Engineer: The target is the surface-adhesin protein E-like domain-containing protein from Burkholderiaceae: MRTRNIIGALVVGTSLVAAPAAQAEWIPVQNNYSFNSEHIGIDGPMRAVFVRLDKHGTQGGKRYAYVVFRWQVDCTNWTVDVLSIAKYDANGNMVDSSTAPVGYHQPIQLFPETNGDALAKRVCAISSQKDFP

The starting nanobody, numbered sequentially along its chain, is: EVQLVESGGGLVQPGGSLRLSCAASGRFFSAYEIGWFRQAPGQEREFVALISESGDSTDYSDSAKGRFTISRDNAKNTVYLQMNSLKPEDTGVYFCAARFVFLDKFTYWGQGTQVTVSS

Co-folded model of the target and the binder:
Amino acid sequence: MRTRNIIGALVVGTSLVAAPAAQAEWIPVQNNYSFNSEHIGIDGPMRAVFVRLDKHGTQGGKRYAYVVFRWQVDCTNWTVDVLSIAKYDANGNMVDSSTAPVGYHQPIQLFPETNGDALAKRVCAISSQKDFP
Amino acid sequence: EVQLVESGGGLVQPGGSLRLSCAASGRFFSAYEIGWFRQAPGQEREFVALISESGDSTDYSDSAKGRFTISRDNAKNTVYLQMNSLKPEDTGVYFCAARFVFLDKFTYWGQGTQVTVSS
Repeated sequence: MRTRNIIGALVVGTSLVAAPAAQAEWIPVQNNYSFNSEHIGIDGPMRAVFVRLDKHGTQGGKRYAYVVFRWQVDCTNWTVDVLSIAKYDANGNMVDSSTAPVGYHQPIQLFPETNGDALAKRVCAISSQKDFP
Repeated sequence: EVQLVESGGGLVQPGGSLRLSCAASGRFFSAYEIGWFRQAPGQEREFVALISESGDSTDYSDSAKGRFTISRDNAKNTVYLQMNSLKPEDTGVYFCAARFVFLDKFTYWGQGTQVTVSS
């Protein structure tokens, strides 16, 4: 994926190639679910991650194209807590959001062979940003 | 925690119509799929209809298809079941149930509303 930053933006002629860039910021998992590889919080068995579902819908009369959740996954107890939801139109403009209050916590058991289970398996396998597959 | 309360049940003659409502409280309603189930006395609870979290996708049991319509209003945190052409075999207690879009198991259930179809 990535090995090194080279940037001397002005130093090398066609090194206009920026770096690095390219990183697949959203890593696909299954069934239009993906997680964000660049914004994972890691604290012991806990993973805080953004999860994206590419699925159209309508909220308040406005169409959206995808949803982004903030999840907190407990990799020991195999639970997920949904901390926020944001819905975006096809241009990336937010059309709706909701966030749980600080300290409000409702963990939900993950079951085998669900989309949540598949996402948690990928996210819980990451022990640091360097372990990103 | 989501709490679900059904309403709109009652007594109706065969061929009649009823509209059930499932009012939800709690957070993140728009991330839940909602299903309707029913149970006649002495019978196991059976699936009736399912609606996706956005409302864009629905599924029905064979007995409900063509007669019942599930819909939702996420601004009001409410799901509806419009039941037309009711038959005596539709009699039972109707429950709504919720599960997060990324789970397969319904984790919250209402208390149910009675529907009775008889002449």

Analyst: All structures and binding outcomes here come from computation, and none is a measurement.

Engineer: In the first step, do aspartate 56 to glutamate and phenylalanine 100 to threonine strengthen the nanobody's binding?

Analyst: No, predicted binding weakens greatly. Asp56 in CDR2 originally forms a salt bridge with target Arg63, and Phe100 in CDR3 rests against target Val82 and Ile108. The variant has no reliable pose. Losing the ring's hydrophobic surface may matter, but the two effects cannot be separated.

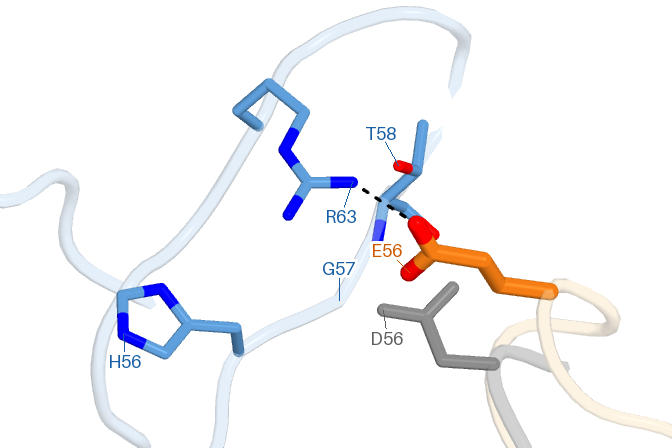
Aspartate 56 to glutamate near target His56 and Arg63, with the old side chain gray, the new one orange and target residues blue. Dashes in these pictures mark polar contacts in a single prediction; the text counts only contacts that most of the models share.

Engineer: What is the expected effect of serine 30 to lysine with phenylalanine 100 to aspartate?

Analyst: They are expected to diminish binding sharply, leaving no dependable pose. Ser30 in CDR1 hydrogen-bonds to target Lys87, which another lysine could repel, while Asp100 would bring charge to a hydrophobic patch. Either could be responsible.

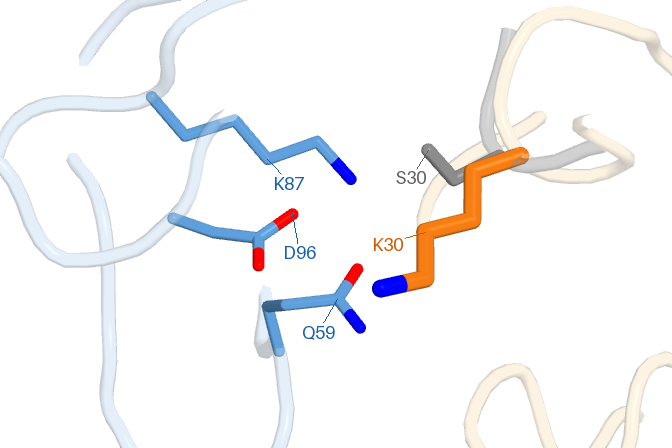
Serine 30 to lysine, overlaid on the earlier design's pose, near target Gln59, Lys87 and Asp96.

Engineer: Were the binder to carry alanine 31 to tyrosine and valine 101 to tryptophan, how would it fare?

Analyst: Likely far worse than the starting design. Ala31 in CDR1 only grazes target Phe69 and Ile85, and Val101 in CDR3 sits against target Leu53. Both replacements are much larger, so crowding is plausible, though there is no trustworthy pose to check.

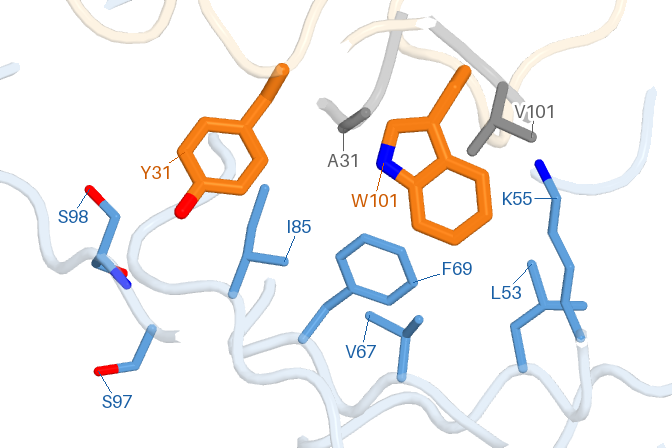
Valine 101 to tryptophan and alanine 31 to tyrosine near target Leu53, Phe69 and Ile85.

Engineer: Is binding impaired by serine 30 to alanine with phenylalanine 100 to glutamate?

Analyst: Yes, severely in the prediction, and the pose is uncertain. Alanine lacks the hydroxyl for bonding to target Lys87, and glutamate puts charge beside target Val82 and Ile108. Every nonaromatic replacement of Phe100 so far fares badly, although each has a companion substitution.

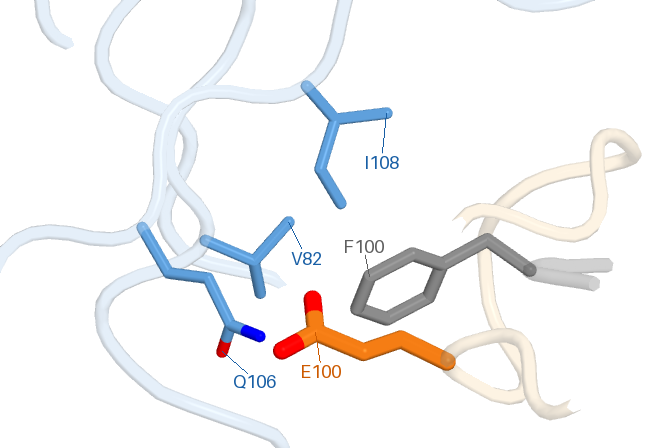
Phenylalanine 100 to glutamate near target Val82, Gln106 and Ile108.

Engineer: Is it correct that phenylalanine 102 to threonine outperforms the starting design?

Analyst: Incorrect; it is predicted to underperform by a wide margin, with no convincing pose. Phe102 in CDR3 nestles among target Tyr33, Trp71, Val80, Val82 and Gly116, sharing a backbone hydrogen bond with that glycine. Threonine is probably too small and polar to fill this pocket.

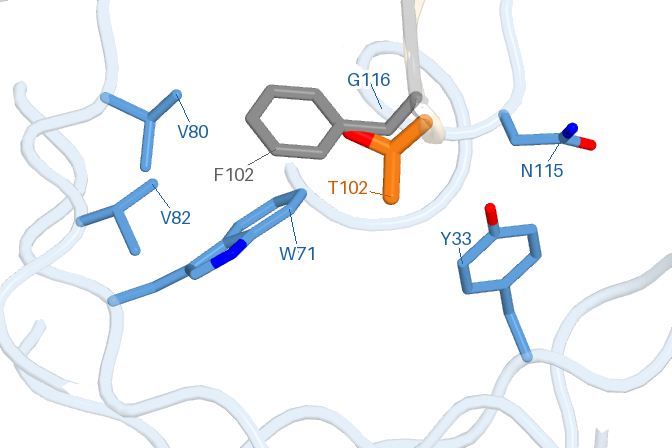
Phenylalanine 102 to threonine among target Tyr33, Trp71, Val82 and Gly116.

Engineer: Does alanine 31 to tyrosine alone bring stronger binding?

Analyst: No, modelled binding is much weaker, again without a settled pose. Alanine's light contact with target Phe69 and Ile85 apparently does not mean there is room for a ring. This substitution could account for the third step by itself, so Trp101 remains unjudged.

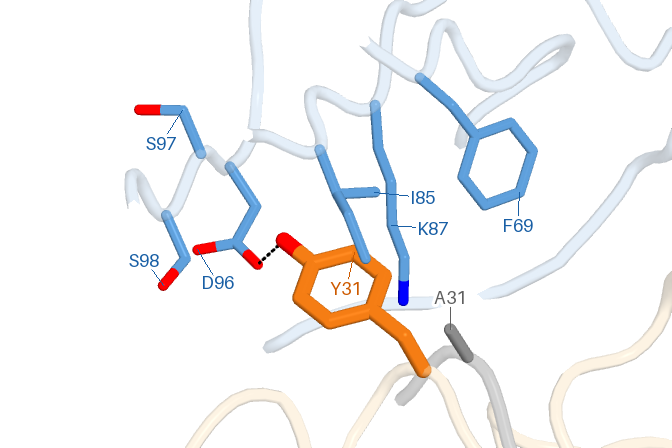
Alanine 31 to tyrosine near target Phe69, Ile85 and Lys87.

Engineer: What should I expect from arginine 27 to serine?

Analyst: It is expected to diminish binding. Arg27 in CDR1 hydrogen-bonds to the backbone of target Thr99 and lies along target Ala100, Pro101 and Tyr104. Serine only brushes Ala100 and Pro101. Binder Ser30 gains a backbone hydrogen bond to target Lys87, but that seems not to replace arginine's reach.

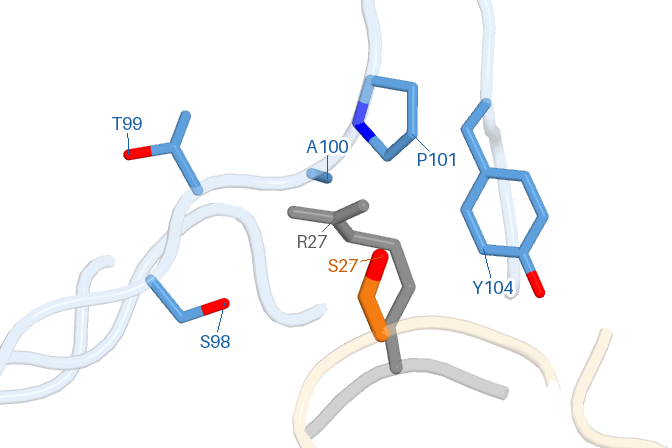
Arginine 27 to serine near target Thr99, Ala100, Pro101 and Tyr104.

Engineer: How would the binder fare with phenylalanine 100 to tyrosine?

Analyst: Likely better, and this becomes the current lead. Tyrosine keeps the ring against target Val82 and Ile108. Elsewhere, binder Glu1, Phe102 and Thr107 gain packing with target Gln106, Phe69 and Ile108, respectively. The hydroxyl has no evident partner, so the benefit may come from a subtle reseating.

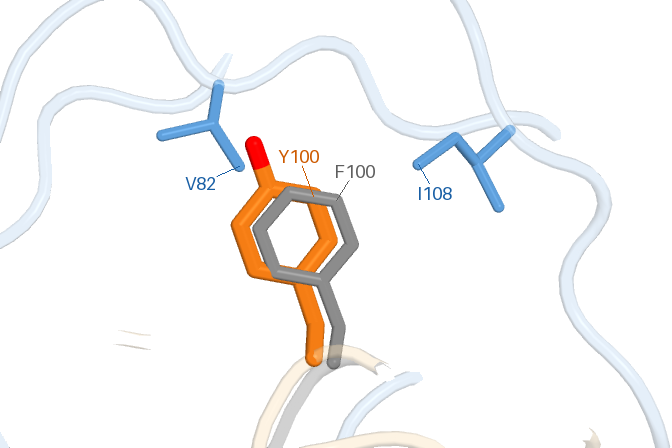
Phenylalanine 100 to tyrosine beside target Val82 and Ile108.

Engineer: Do phenylalanine 102 to tryptophan and lysine 105 to arginine impair the current lead's binding?

Analyst: Not at all; predicted binding is enhanced, and both carry forward. Trp102 keeps most pocket contacts and the backbone bond, trading target Val80 for Asn115. Arg105 in CDR3 leans on target Phe111, as lysine does. Binder Leu103 now meets target Leu110, and binder Tyr108 hydrogen-bonds to target Gln106 and touches Ile108. The larger ring may fill the pocket better, but the credit belongs to the pair.

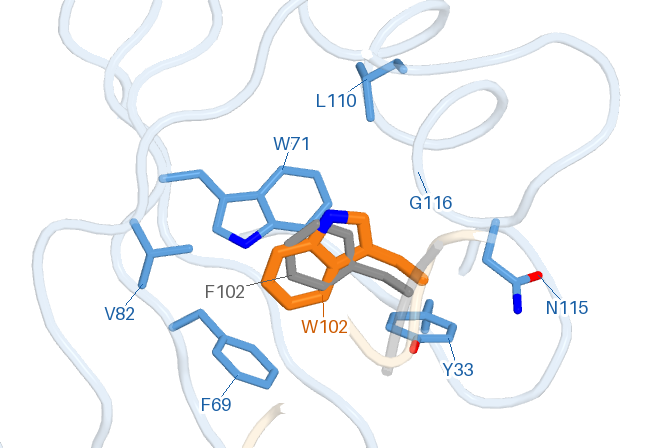
Phenylalanine 102 to tryptophan among target Tyr33, Phe69, Trp71 and Asn115.

Engineer: Is it right that aspartate 104 to asparagine outperforms the current lead?

Analyst: No, it underperforms in the prediction. Both side chains at this CDR3 position touch target Thr114. Binder Val101 gains a backbone hydrogen bond to target Tyr33 but loses contact with Leu53, and binder Glu1 loses a backbone bond to target Tyr104. Those losses may outweigh the gain.

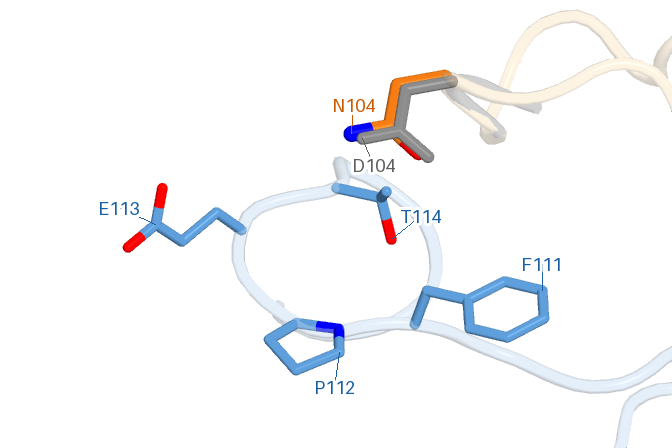
Aspartate 104 to asparagine near target Glu113 and Thr114.

Engineer: Does glutamate 33 to leucine together with aspartate 104 to asparagine strengthen binding?

Analyst: Yes, stronger binding is predicted, and the pair joins the current lead. Binder position 33, in CDR1, makes no stable target contact either way, and Asn104 still touches target Thr114. Binder Val101 gains the bond to target Tyr33, this time keeping Leu53. Binder Glu1 loses its bond to target Tyr104, while binder Tyr100 and Thr107 lose target Val82 and Ile108, respectively.

Comparison with the previous step shows that Leu33 helps when Asn104 is present. The contacts do not explain why; it might support the CDR3 loop from within.

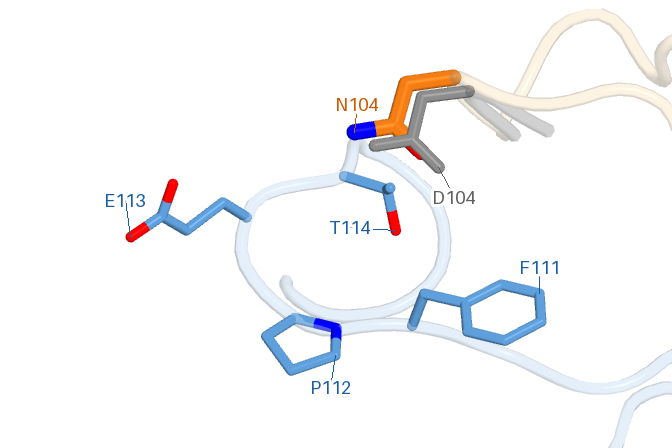
Aspartate 104 to asparagine alongside target Phe111, Pro112, Glu113 and Thr114.

Engineer: What is the expected effect of valine 101 to leucine with asparagine 104 to leucine?

Analyst: A steep drop in binding is expected, with no reliable pose. Val101 fits against target Leu53 and Phe69, where leucine might be too long. Leu104 removes a polar group beside target Thr114. Neither is isolated here.

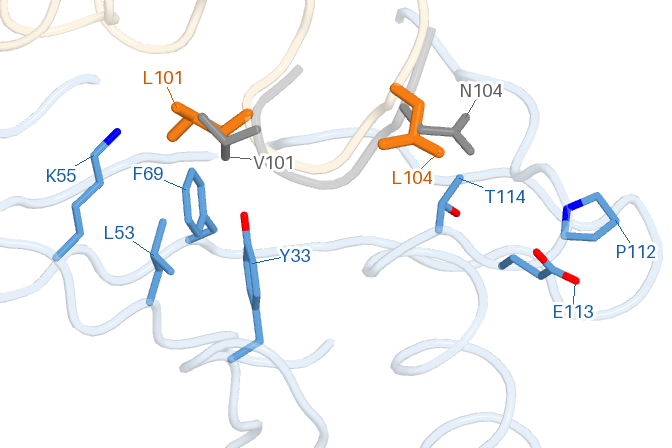
Valine 101 to leucine and asparagine 104 to leucine near target Leu53, Phe69 and Thr114.

Engineer: Were the binder to carry tryptophan 102 to phenylalanine and arginine 105 to lysine, how would it fare?

Analyst: Likely worse than the current lead. Phe102 regains target Val80 but gives up Phe69, Asn115 and a backbone hydrogen bond to Tyr33. Lys105 still meets target Phe111. Added packing of binder Ala31 on target Phe69 and binder Tyr100 on target Val82 apparently does not compensate. This agrees with the ninth step, again for the pair.

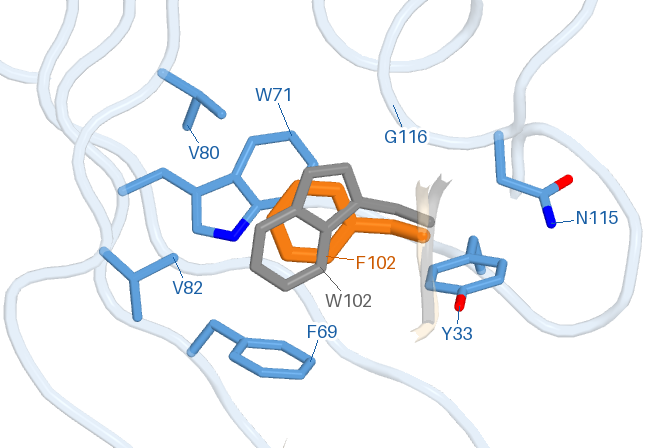
Tryptophan 102 to phenylalanine among target Tyr33, Phe69, Val80 and Asn115.

Engineer: Is binding impaired by serine 54 to tryptophan with asparagine 104 to leucine?

Analyst: Yes, heavily in the model, and no clear pose emerges. Ser54 in CDR2 just skims target Gly57, Thr58 and Tyr64, where tryptophan may not fit. Leu104, replacing the asparagine beside target Thr114, is shared with the twelfth step, making it a suspect too.

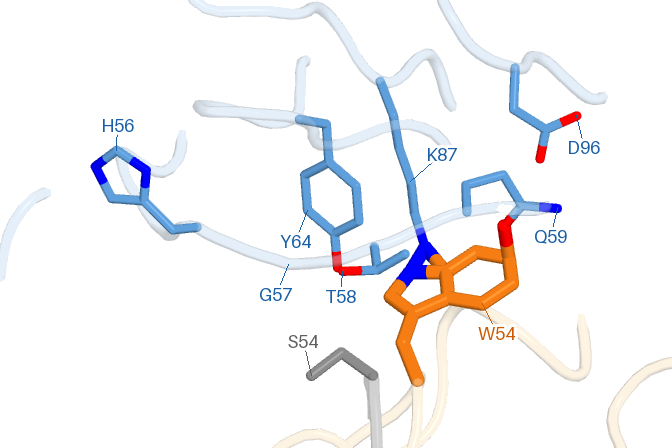
Serine 54 to tryptophan near target Gly57, Thr58 and Tyr64.

Engineer: Is it correct that glutamate 53 to aspartate with tryptophan 102 to phenylalanine outperforms the current lead?

Analyst: Incorrect; it is predicted to underperform greatly. Asp53 in CDR2 keeps the salt bridge to target Lys55, but binder Asp56 loses its bridge to target Arg63, perhaps because the shorter acid shifts the loop. Phe102 trades target Asn115 for Val80 and loses the Tyr33 hydrogen bond, and binder Leu103 leaves target Leu110. Binder Ser30 gains a backbone bond to target Lys87 and Tyr100 regains target Val82, seemingly too little to offset this.

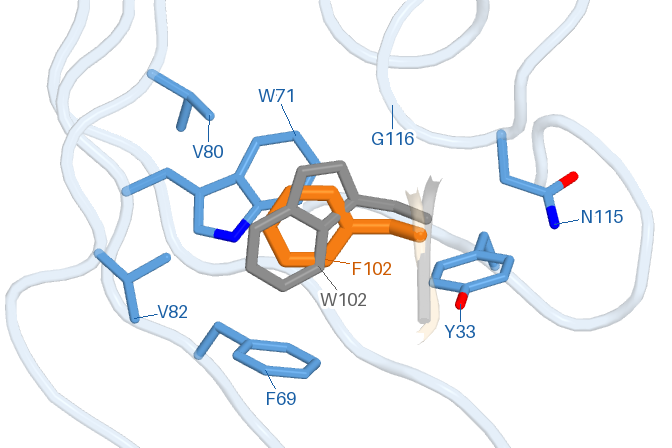
Tryptophan 102 to phenylalanine near target Tyr33, Trp71, Val80 and Gly116.

Engineer: Which design is best overall?

Analyst: The one from the eleventh step, carrying Leu33, Tyr100, Trp102, Asn104 and Arg105. It is predicted to bind far better than the start, with a confidently modelled interface: EVQLVESGGGLVQPGGSLRLSCAASGRFFSAYLIGWFRQAPGQEREFVALISESGDSTDYSDSAKGRFTISRDNAKNTVYLQMNSLKPEDTGVYFCAARYVWLNRFTYWGQGTQVTVSS

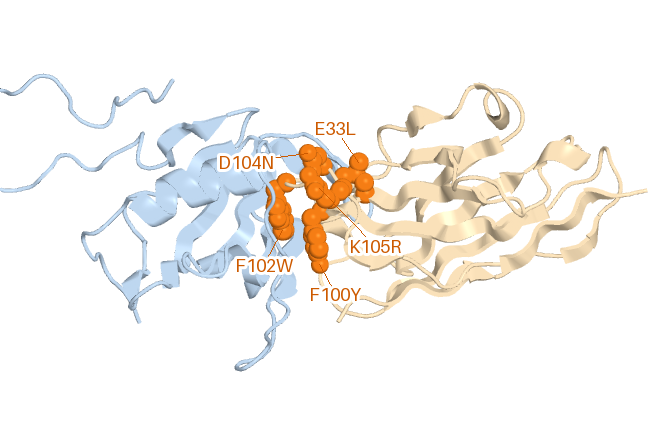
The final complex, with the target pale blue, the binder pale orange and side chains that differ from the start as orange spheres.

Engineer: What does this target want from a binder?

Analyst: The predictions favor aromatic CDR3 anchors: tyrosine at 100 against target Ile108, and tryptophan at 102, paired with Arg105, in the pocket around target Tyr33, Phe69 and Trp71. Compact Val101 sits between the anchors, and Asn104 is favored with Leu33.

In CDR1, they favor long Arg27 along the target's Thr99 to Tyr104 stretch. Phe28, never varied, covers target Val82 to Ile85. Binder Ser30, Glu53 and Asp56 supply polar partners for target Lys87, Lys55 and Arg63.

The predictions argue against shrinking binder residues 27 or 102 and against a bulky ring at 31. Less certainly, since these appear only in pairs, they disfavor nonaromatic polar residues at 100, larger ones at 54 or 101, leucine at 104, and changes to Ser30 or the CDR2 acids.